# Mutating a nanobody against a Flavobacteriaceae histidine kinase

The target is a Flavobacteriaceae histidine kinase, possibly a single domain of it: MTEQPNLSYIHQLSGGDKNFEEKLLIVLKHELPEEITQYRKNLKKKEFDAASSNIHKIKHKISILGLEKSYKVAEAYEDELREGNDDRAREFEEILRTMLAFIQQT

The starting binder is a nanobody (VHH): QVQLVETGGGLVQPGGSLRLSCTASGFTFSDANMYWVRQAPGKGLEWLSEIDGEDGSISYADSVKGRFTISRDNAKNTLYLQMNSLQPDDTAVYFCAKIDYGSGFRGGFEAYWGQGTQVTVSS

In silico complex, binder last:
Amino acid sequence: MTEQPNLSYIHQLSGGDKNFEEKLLIVLKHELPEEITQYRKNLKKKEFDAASSNIHKIKHKISILGLEKSYKVAEAYEDELREGNDDRAREFEEILRTMLAFIQQT
Amino acid sequence: QVQLVETGGGLVQPGGSLRLSCTASGFTFSDANMYWVRQAPGKGLEWLSEIDGEDGSISYADSVKGRFTISRDNAKNTLYLQMNSLQPDDTAVYFCAKIDYGSGFRGGFEAYWGQGTQVTVSS
């Protein structure tokens, strides 16, 4: 069973405050696509330190969307990129696609 | 304690300008991610602009790009939004915000919002 993005963690942290959740979601909907765009650009150029820094920011959104297994993948990939290893790029791209689809529907 | 106080709202004619201020306390201002959002009467929230705390990069919503300018004065712990060429559709309550993300999967986040300042653009 594949884990799916969800709002359970946001709901937990907000204590059920819907205005707080709405405000956070608006910021995420603008930040996440921009961060993904920068990551893809840097990866294509083989700018691995920059791509790793992009993943660092994206990890916050992976966490907020409740994706624990994907967070572990992102942590490993961030470190691997700093060492020049992009073997996880395809795996990470699937995580990104799933998050983008979710925030567009939300 | 974190506090954000917006000032500078008011009534202005179409085509006019206003500068909003957000005075901050209770955190290291120069490192913070800072945001402007607005809420028009009877509408949802609209993200307008942000300054990234880590690299200082600035971004704008398409609806305000070219008309609004975000800036900060770290000596005064104050975030600004310079609003030019204001139109009736810019009428809203404007909020500043600070959002911090924690470390690790369960590091959480902290988000703080000011009370907002009313901007009314009307003939």

Residues are numbered sequentially along each chain, not by an antibody scheme. All structures and outcomes here are computed predictions, with no binding measurements behind them.

The site is mostly helical. The target offers hydrophobic side chains, including Leu13, Phe20, Val27 and Ile64, alongside polar ones such as Glu31, His60 and Ser63. The nanobody covers much of this surface with its third binding loop, CDR3. Its framework residues Leu45 and Trp47 rest against target Ile26, while Asp52 and Asp55 in CDR2 form salt bridges with target Lys57. This starting design is the current lead until a variant improves on it.

## Gly102Asn

Gly102Asn, in CDR3, is predicted to be neutral. Glycine makes a backbone hydrogen bond to target His60, which asparagine only grazes. Binder Tyr101 gains contact with target Lys61, perhaps compensating. The current lead stays.

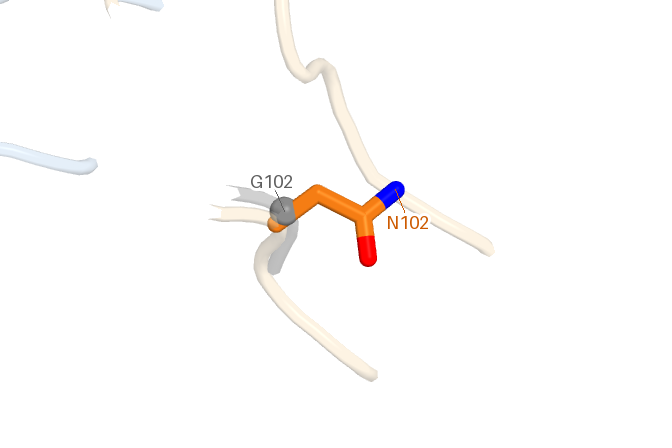
Gly102Asn, with the old side chain gray and the new one orange; target residues, blue in close-ups, are too distant to appear here. Each close-up shows one of several predicted models, with close polar atoms joined by dashes; a bond that most other predictions lack is treated as absent in the text.

## Ala111Gly

Predicted affinity is essentially unchanged by Ala111Gly. Removing this CDR3 methyl group gives up most of the contact with target Phe20, suggesting that the contact contributes little. The mutation is not kept.

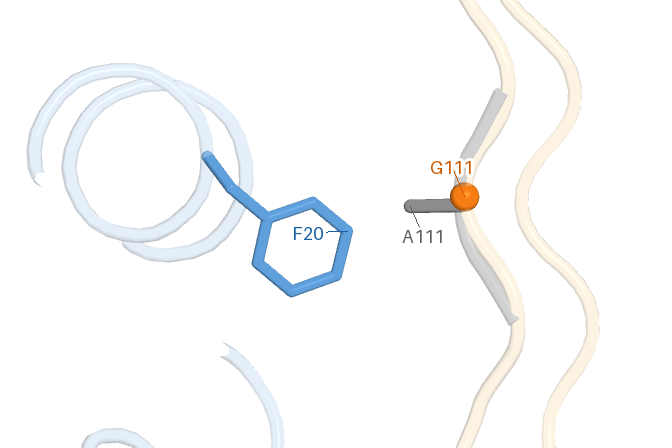
Ala111Gly beside target Phe20.

## Arg106Ile

Arg106Ile, also in CDR3, is predicted to improve binding. Arginine makes a backbone hydrogen bond to target Tyr9, whereas isoleucine lies against that tyrosine and forms a backbone bond to target Ser63. A compact, branched hydrocarbon may suit the aromatic ring better than a long, charged chain.

Elsewhere, binder Phe109 also reaches target Tyr9, and binder Tyr101 trades target Ile64 for Leu28 and Lys61. Binder Gly102 and Phe105 lose their backbone bonds to the target. This variant becomes the current lead.

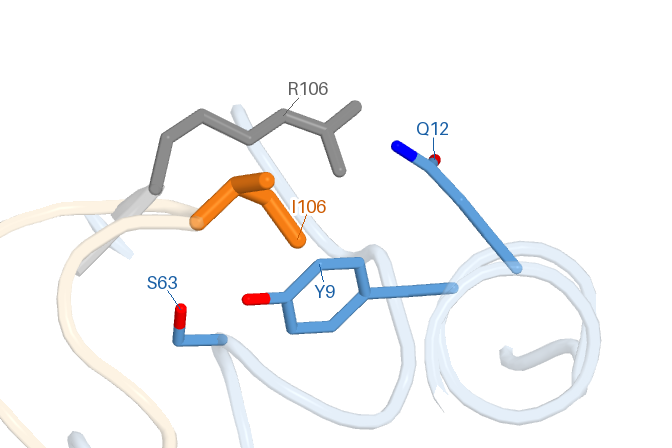
Arg106Ile with target Tyr9, Gln12 and Ser63.

## Gly102Ser

The Gly102Ser variant is expected to be a weaker binder than the current lead. Serine restores the backbone bond to target His60, and binder Tyr101 and Phe105 gain hydrogen bonds too. However, binder Ile106 loses target Tyr9 and Ser63, and Tyr101 shifts from target Leu28 to Ile64. The added bonds apparently cannot make up for the altered packing.

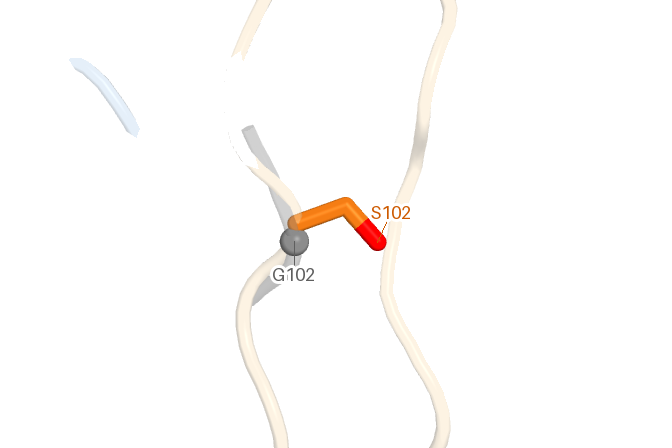
Gly102Ser, with no target residue near enough to draw.

## Tyr35Val

In CDR1, Tyr35Val is predicted to be neutral. Tyrosine touches target Val27 and Glu31 and hydrogen-bonds to the latter. Valine keeps only Val27, which binder Trp113 now also reaches. The bond to Glu31 seems dispensable at this position, but with no gain the current lead retains tyrosine.

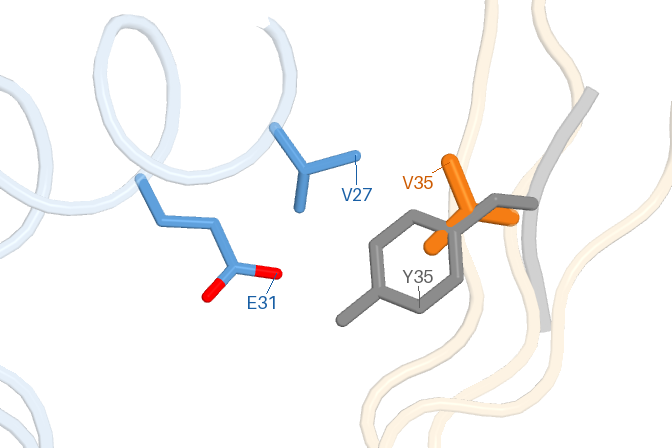
Tyr35Val with target Val27 and Glu31.

## Tyr101Asp

Tyr101Asp is predicted to be strongly deleterious. This CDR3 tyrosine sits among target Leu28, Glu31, His60 and Lys61, hydrogen-bonding to Glu31. With aspartate, the model cannot place the binder reliably. A plausible cause is that the mutation both removes a broad packing surface and brings negative charge near the glutamate.

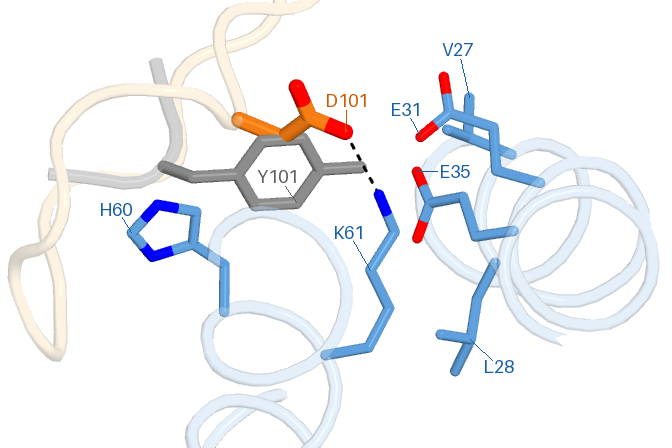
Tyr101Asp with target Val27, Leu28, Glu31, Glu35, His60 and Lys61.

## Gly102Ala

Predicted affinity decreases with Gly102Ala. Both residues only brush target His60, so the direct contact explains little. As with serine, binder Ile106 loses target Tyr9 and Ser63, and binder Tyr101 leaves target Leu28, despite new backbone bonds elsewhere. Asparagine is tolerated in the starting design, so the preference for glycine may belong to the loop arrangement that comes with Ile106.

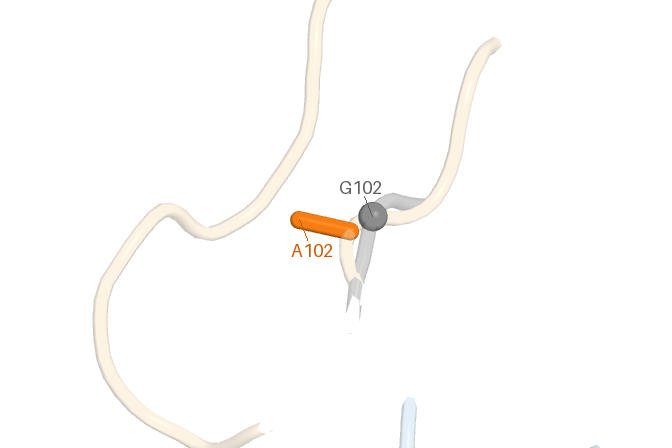
Gly102Ala, with no target residue within drawing range.

## Ile106Met

Ile106Met is predicted to impair binding. Methionine keeps the contacts with target Tyr9 and Ser63 and even adds a backbone bond to Tyr9. Yet binder Phe109 loses that tyrosine, and binder Tyr101 again exchanges target Leu28 for Ile64. Hydrophobicity alone seems insufficient: the stiffer, branched isoleucine may position its neighbors better.

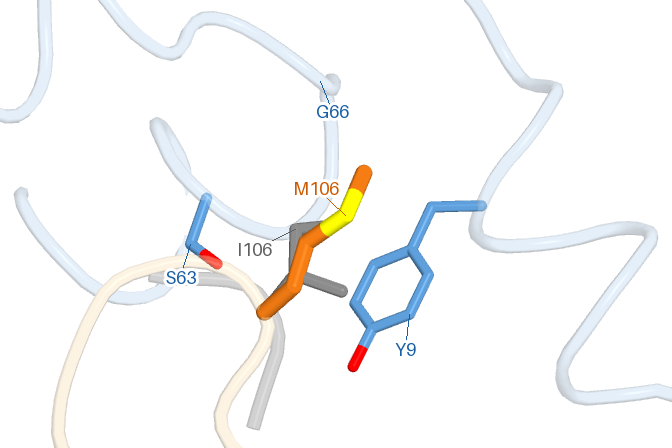
Ile106Met with target Tyr9, Ser63 and Gly66.

## Phe105Pro

With Phe105Pro, the nanobody is less likely to bind, by the model. The CDR3 phenylalanine spreads across target Ser63, Gly66, Leu67, Glu68 and Tyr71. Proline makes a backbone bond to Ser63 but packs only against Tyr71, and neighboring binder Ile106 loses its target contacts. Both the smaller surface and the constrained backbone could contribute.

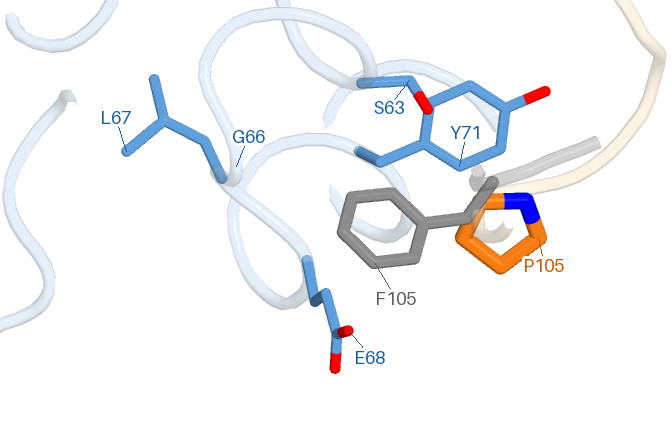
Phe105Pro with target Ser63, Gly66, Leu67, Glu68 and Tyr71.

## Tyr101His

Predicted affinity decreases sharply with Tyr101His. No reliable arrangement of the complex emerges, so there are no new contacts to interpret. Histidine is aromatic and can form hydrogen bonds, but it may be too short and polar to span target Leu28, Glu31, His60 and Lys61 as tyrosine does.

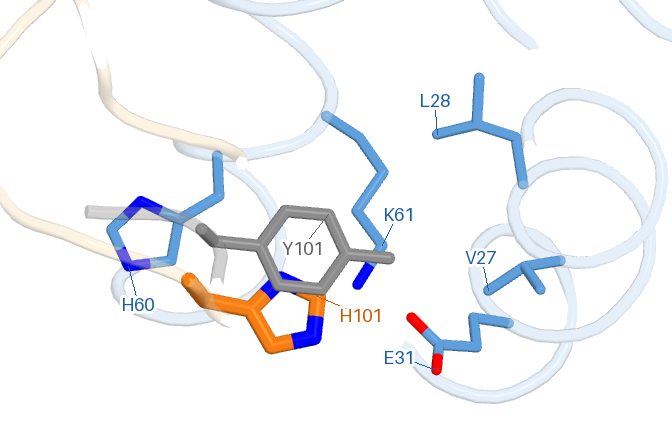
Tyr101His with target Val27, Leu28, Glu31, His60 and Lys61.

## Phe109Leu

Phe109Leu, in CDR3, is predicted to be beneficial. Leucine keeps phenylalanine's contacts with target Tyr9, Leu13 and Ile64 while giving up Leu24. Binder Tyr101 now reaches target Ile64 without surrendering Leu28. The smaller hydrophobic side chain may let the loop settle more comfortably on this patch. The mutation joins Arg106Ile in the current lead.

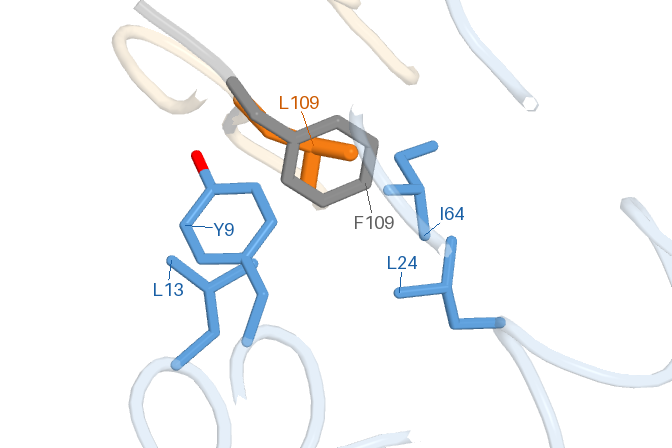
Phe109Leu with target Tyr9, Leu13, Leu24 and Ile64.

## Met34Ser

Predicted affinity increases with Met34Ser. Neither residue at this CDR1 position touches the target consistently, so direct contacts do not explain the result. In the binder framework, Phe95 gains contact with target Lys23 and Trp113 with target Phe20, which suggests an indirect change in how the nanobody sits. The current lead now carries Met34Ser as well.

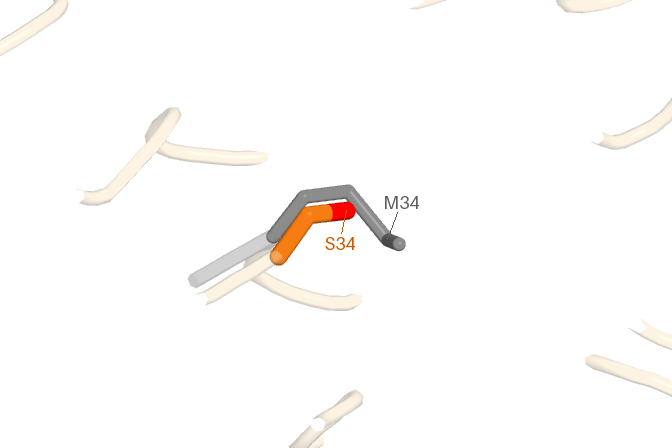
Met34Ser, with no target residue close enough to show.

## Tyr35Trp

The Tyr35Trp variant is expected to be a much weaker binder. Tryptophan keeps target Val27 but loses both packing and hydrogen bonding with Glu31. Binder Phe95 also loses target Lys23, and binder Tyr101 loses target Leu28. Since valine gives up Glu31 without a predicted penalty in an earlier lead, excess bulk is the likelier cause.

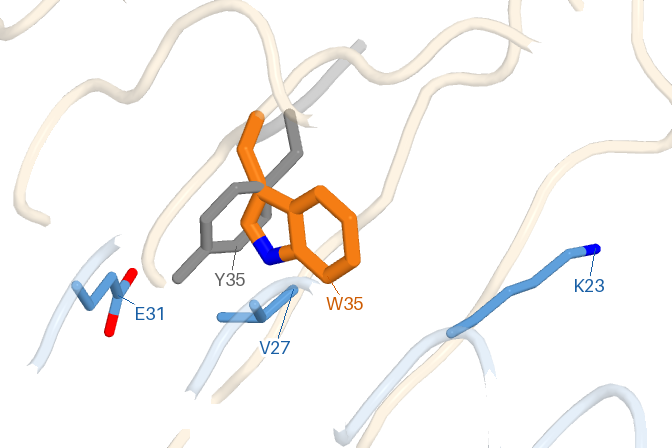
Tyr35Trp with target Lys23, Val27 and Glu31.

## Gly107Trp

Gly107Trp is predicted to be deleterious. This CDR3 glycine lies at the edge of contact with target Tyr9, and tryptophan finds no lasting partner on the target. The contacts offer little explanation, though the large ring may restrict the loop while adding nothing to the interface.

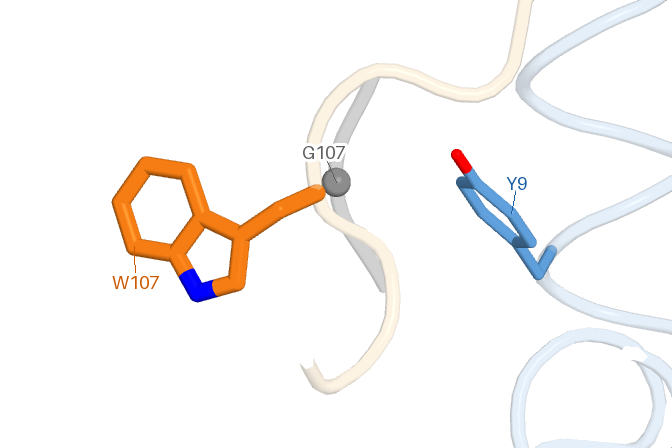
Gly107Trp with target Tyr9.

## Ile99Phe

By the model, Ile99Phe makes the nanobody less likely to bind. The larger CDR3 side chain keeps target Val27 and adds Leu24, and new hydrogen bonds appear elsewhere. Against that, binder Tyr101 no longer packs against target Glu31, and binder Ile106 loses target Tyr9 and Ser63. The local gain seems to displace more valuable contacts.

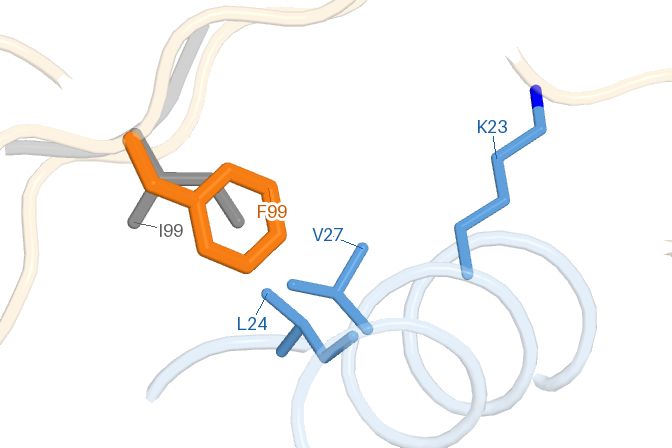
Ile99Phe with target Lys23, Leu24 and Val27.

## Tyr101His with Ser34 and Leu109 present

Made in the updated lead, Tyr101His is again predicted to impair binding severely. Tyrosine here contacts target Leu28, Glu31, His60, Lys61 and Ile64, whereas histidine retains only His60. The hydrogen bond to Glu31 disappears, as does the backbone bond from binder Gly104 to target Tyr71. An aromatic ring alone appears insufficient.

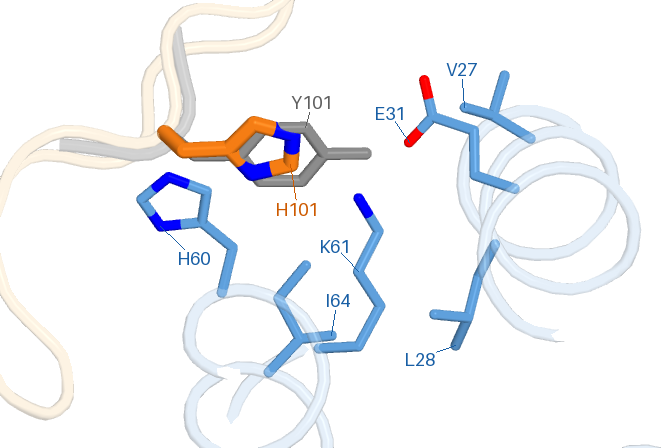
Tyr101His with target Val27, Leu28, Glu31, His60, Lys61 and Ile64.

## Tyr101Ser

Tyr101Ser brings a large decrease in predicted affinity. Tyrosine's broad contact surface gives way to a complex that cannot be modelled with confidence. Serine keeps a hydroxyl, but probably lacks the reach to bond with target Glu31 and the bulk to fill the surrounding space.

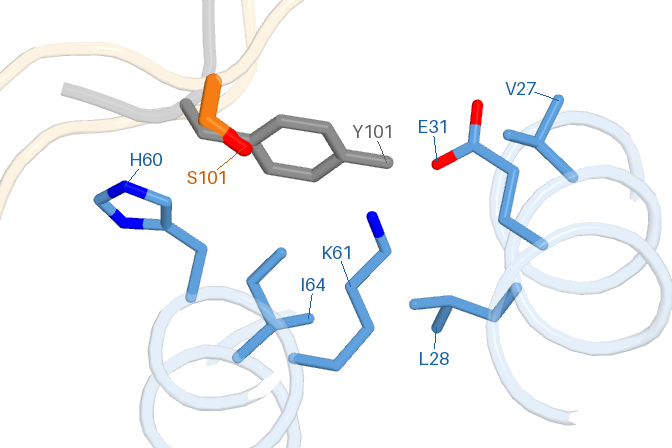
Tyr101Ser with target Val27, Leu28, Glu31, His60, Lys61 and Ile64.

## Met34Ser + Arg106Ile + Phe109Leu

The best design overall carries Met34Ser + Arg106Ile + Phe109Leu. It is expected to be a much stronger binder than the starting nanobody, and its interface is modelled with confidence.

Its sequence is: QVQLVETGGGLVQPGGSLRLSCTASGFTFSDANSYWVRQAPGKGLEWLSEIDGEDGSISYADSVKGRFTISRDNAKNTLYLQMNSLQPDDTAVYFCAKIDYGSGFIGGLEAYWGQGTQVTVSS

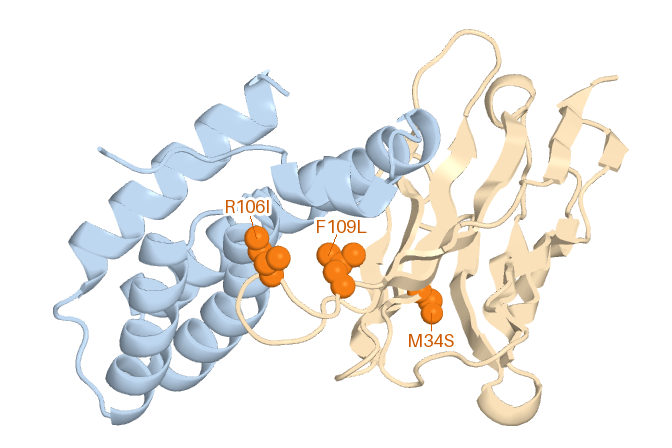
The final complex, with the target pale blue, the binder pale orange and the side chains of Met34Ser + Arg106Ile + Phe109Leu as orange spheres.

## What this target wants from a binder

The predictions favor an interface carried by CDR3. Above all, they favor tyrosine at binder position 101, packing broadly and hydrogen-bonding to target Glu31. They also favor phenylalanine at 105 across the target's Gly66–Leu67 loop, and medium-sized, branched hydrophobic residues: binder Ile106 and Leu109 around target Tyr9, and binder Ile99 against target Val27. Serine is preferred to methionine at binder position 34, apparently indirectly. The CDR2 salt bridges to target Lys57 persist, though no variant tests their value.

The predictions argue against shortening binder Tyr101, placing proline at 105 or methionine at 106, adding bulk at 35, 99 or 107, and replacing Gly102 with serine or alanine once Ile106 is present. Extra hydrogen bonds appear to be a poor trade when they disturb the packing of binder Tyr101 and Ile106.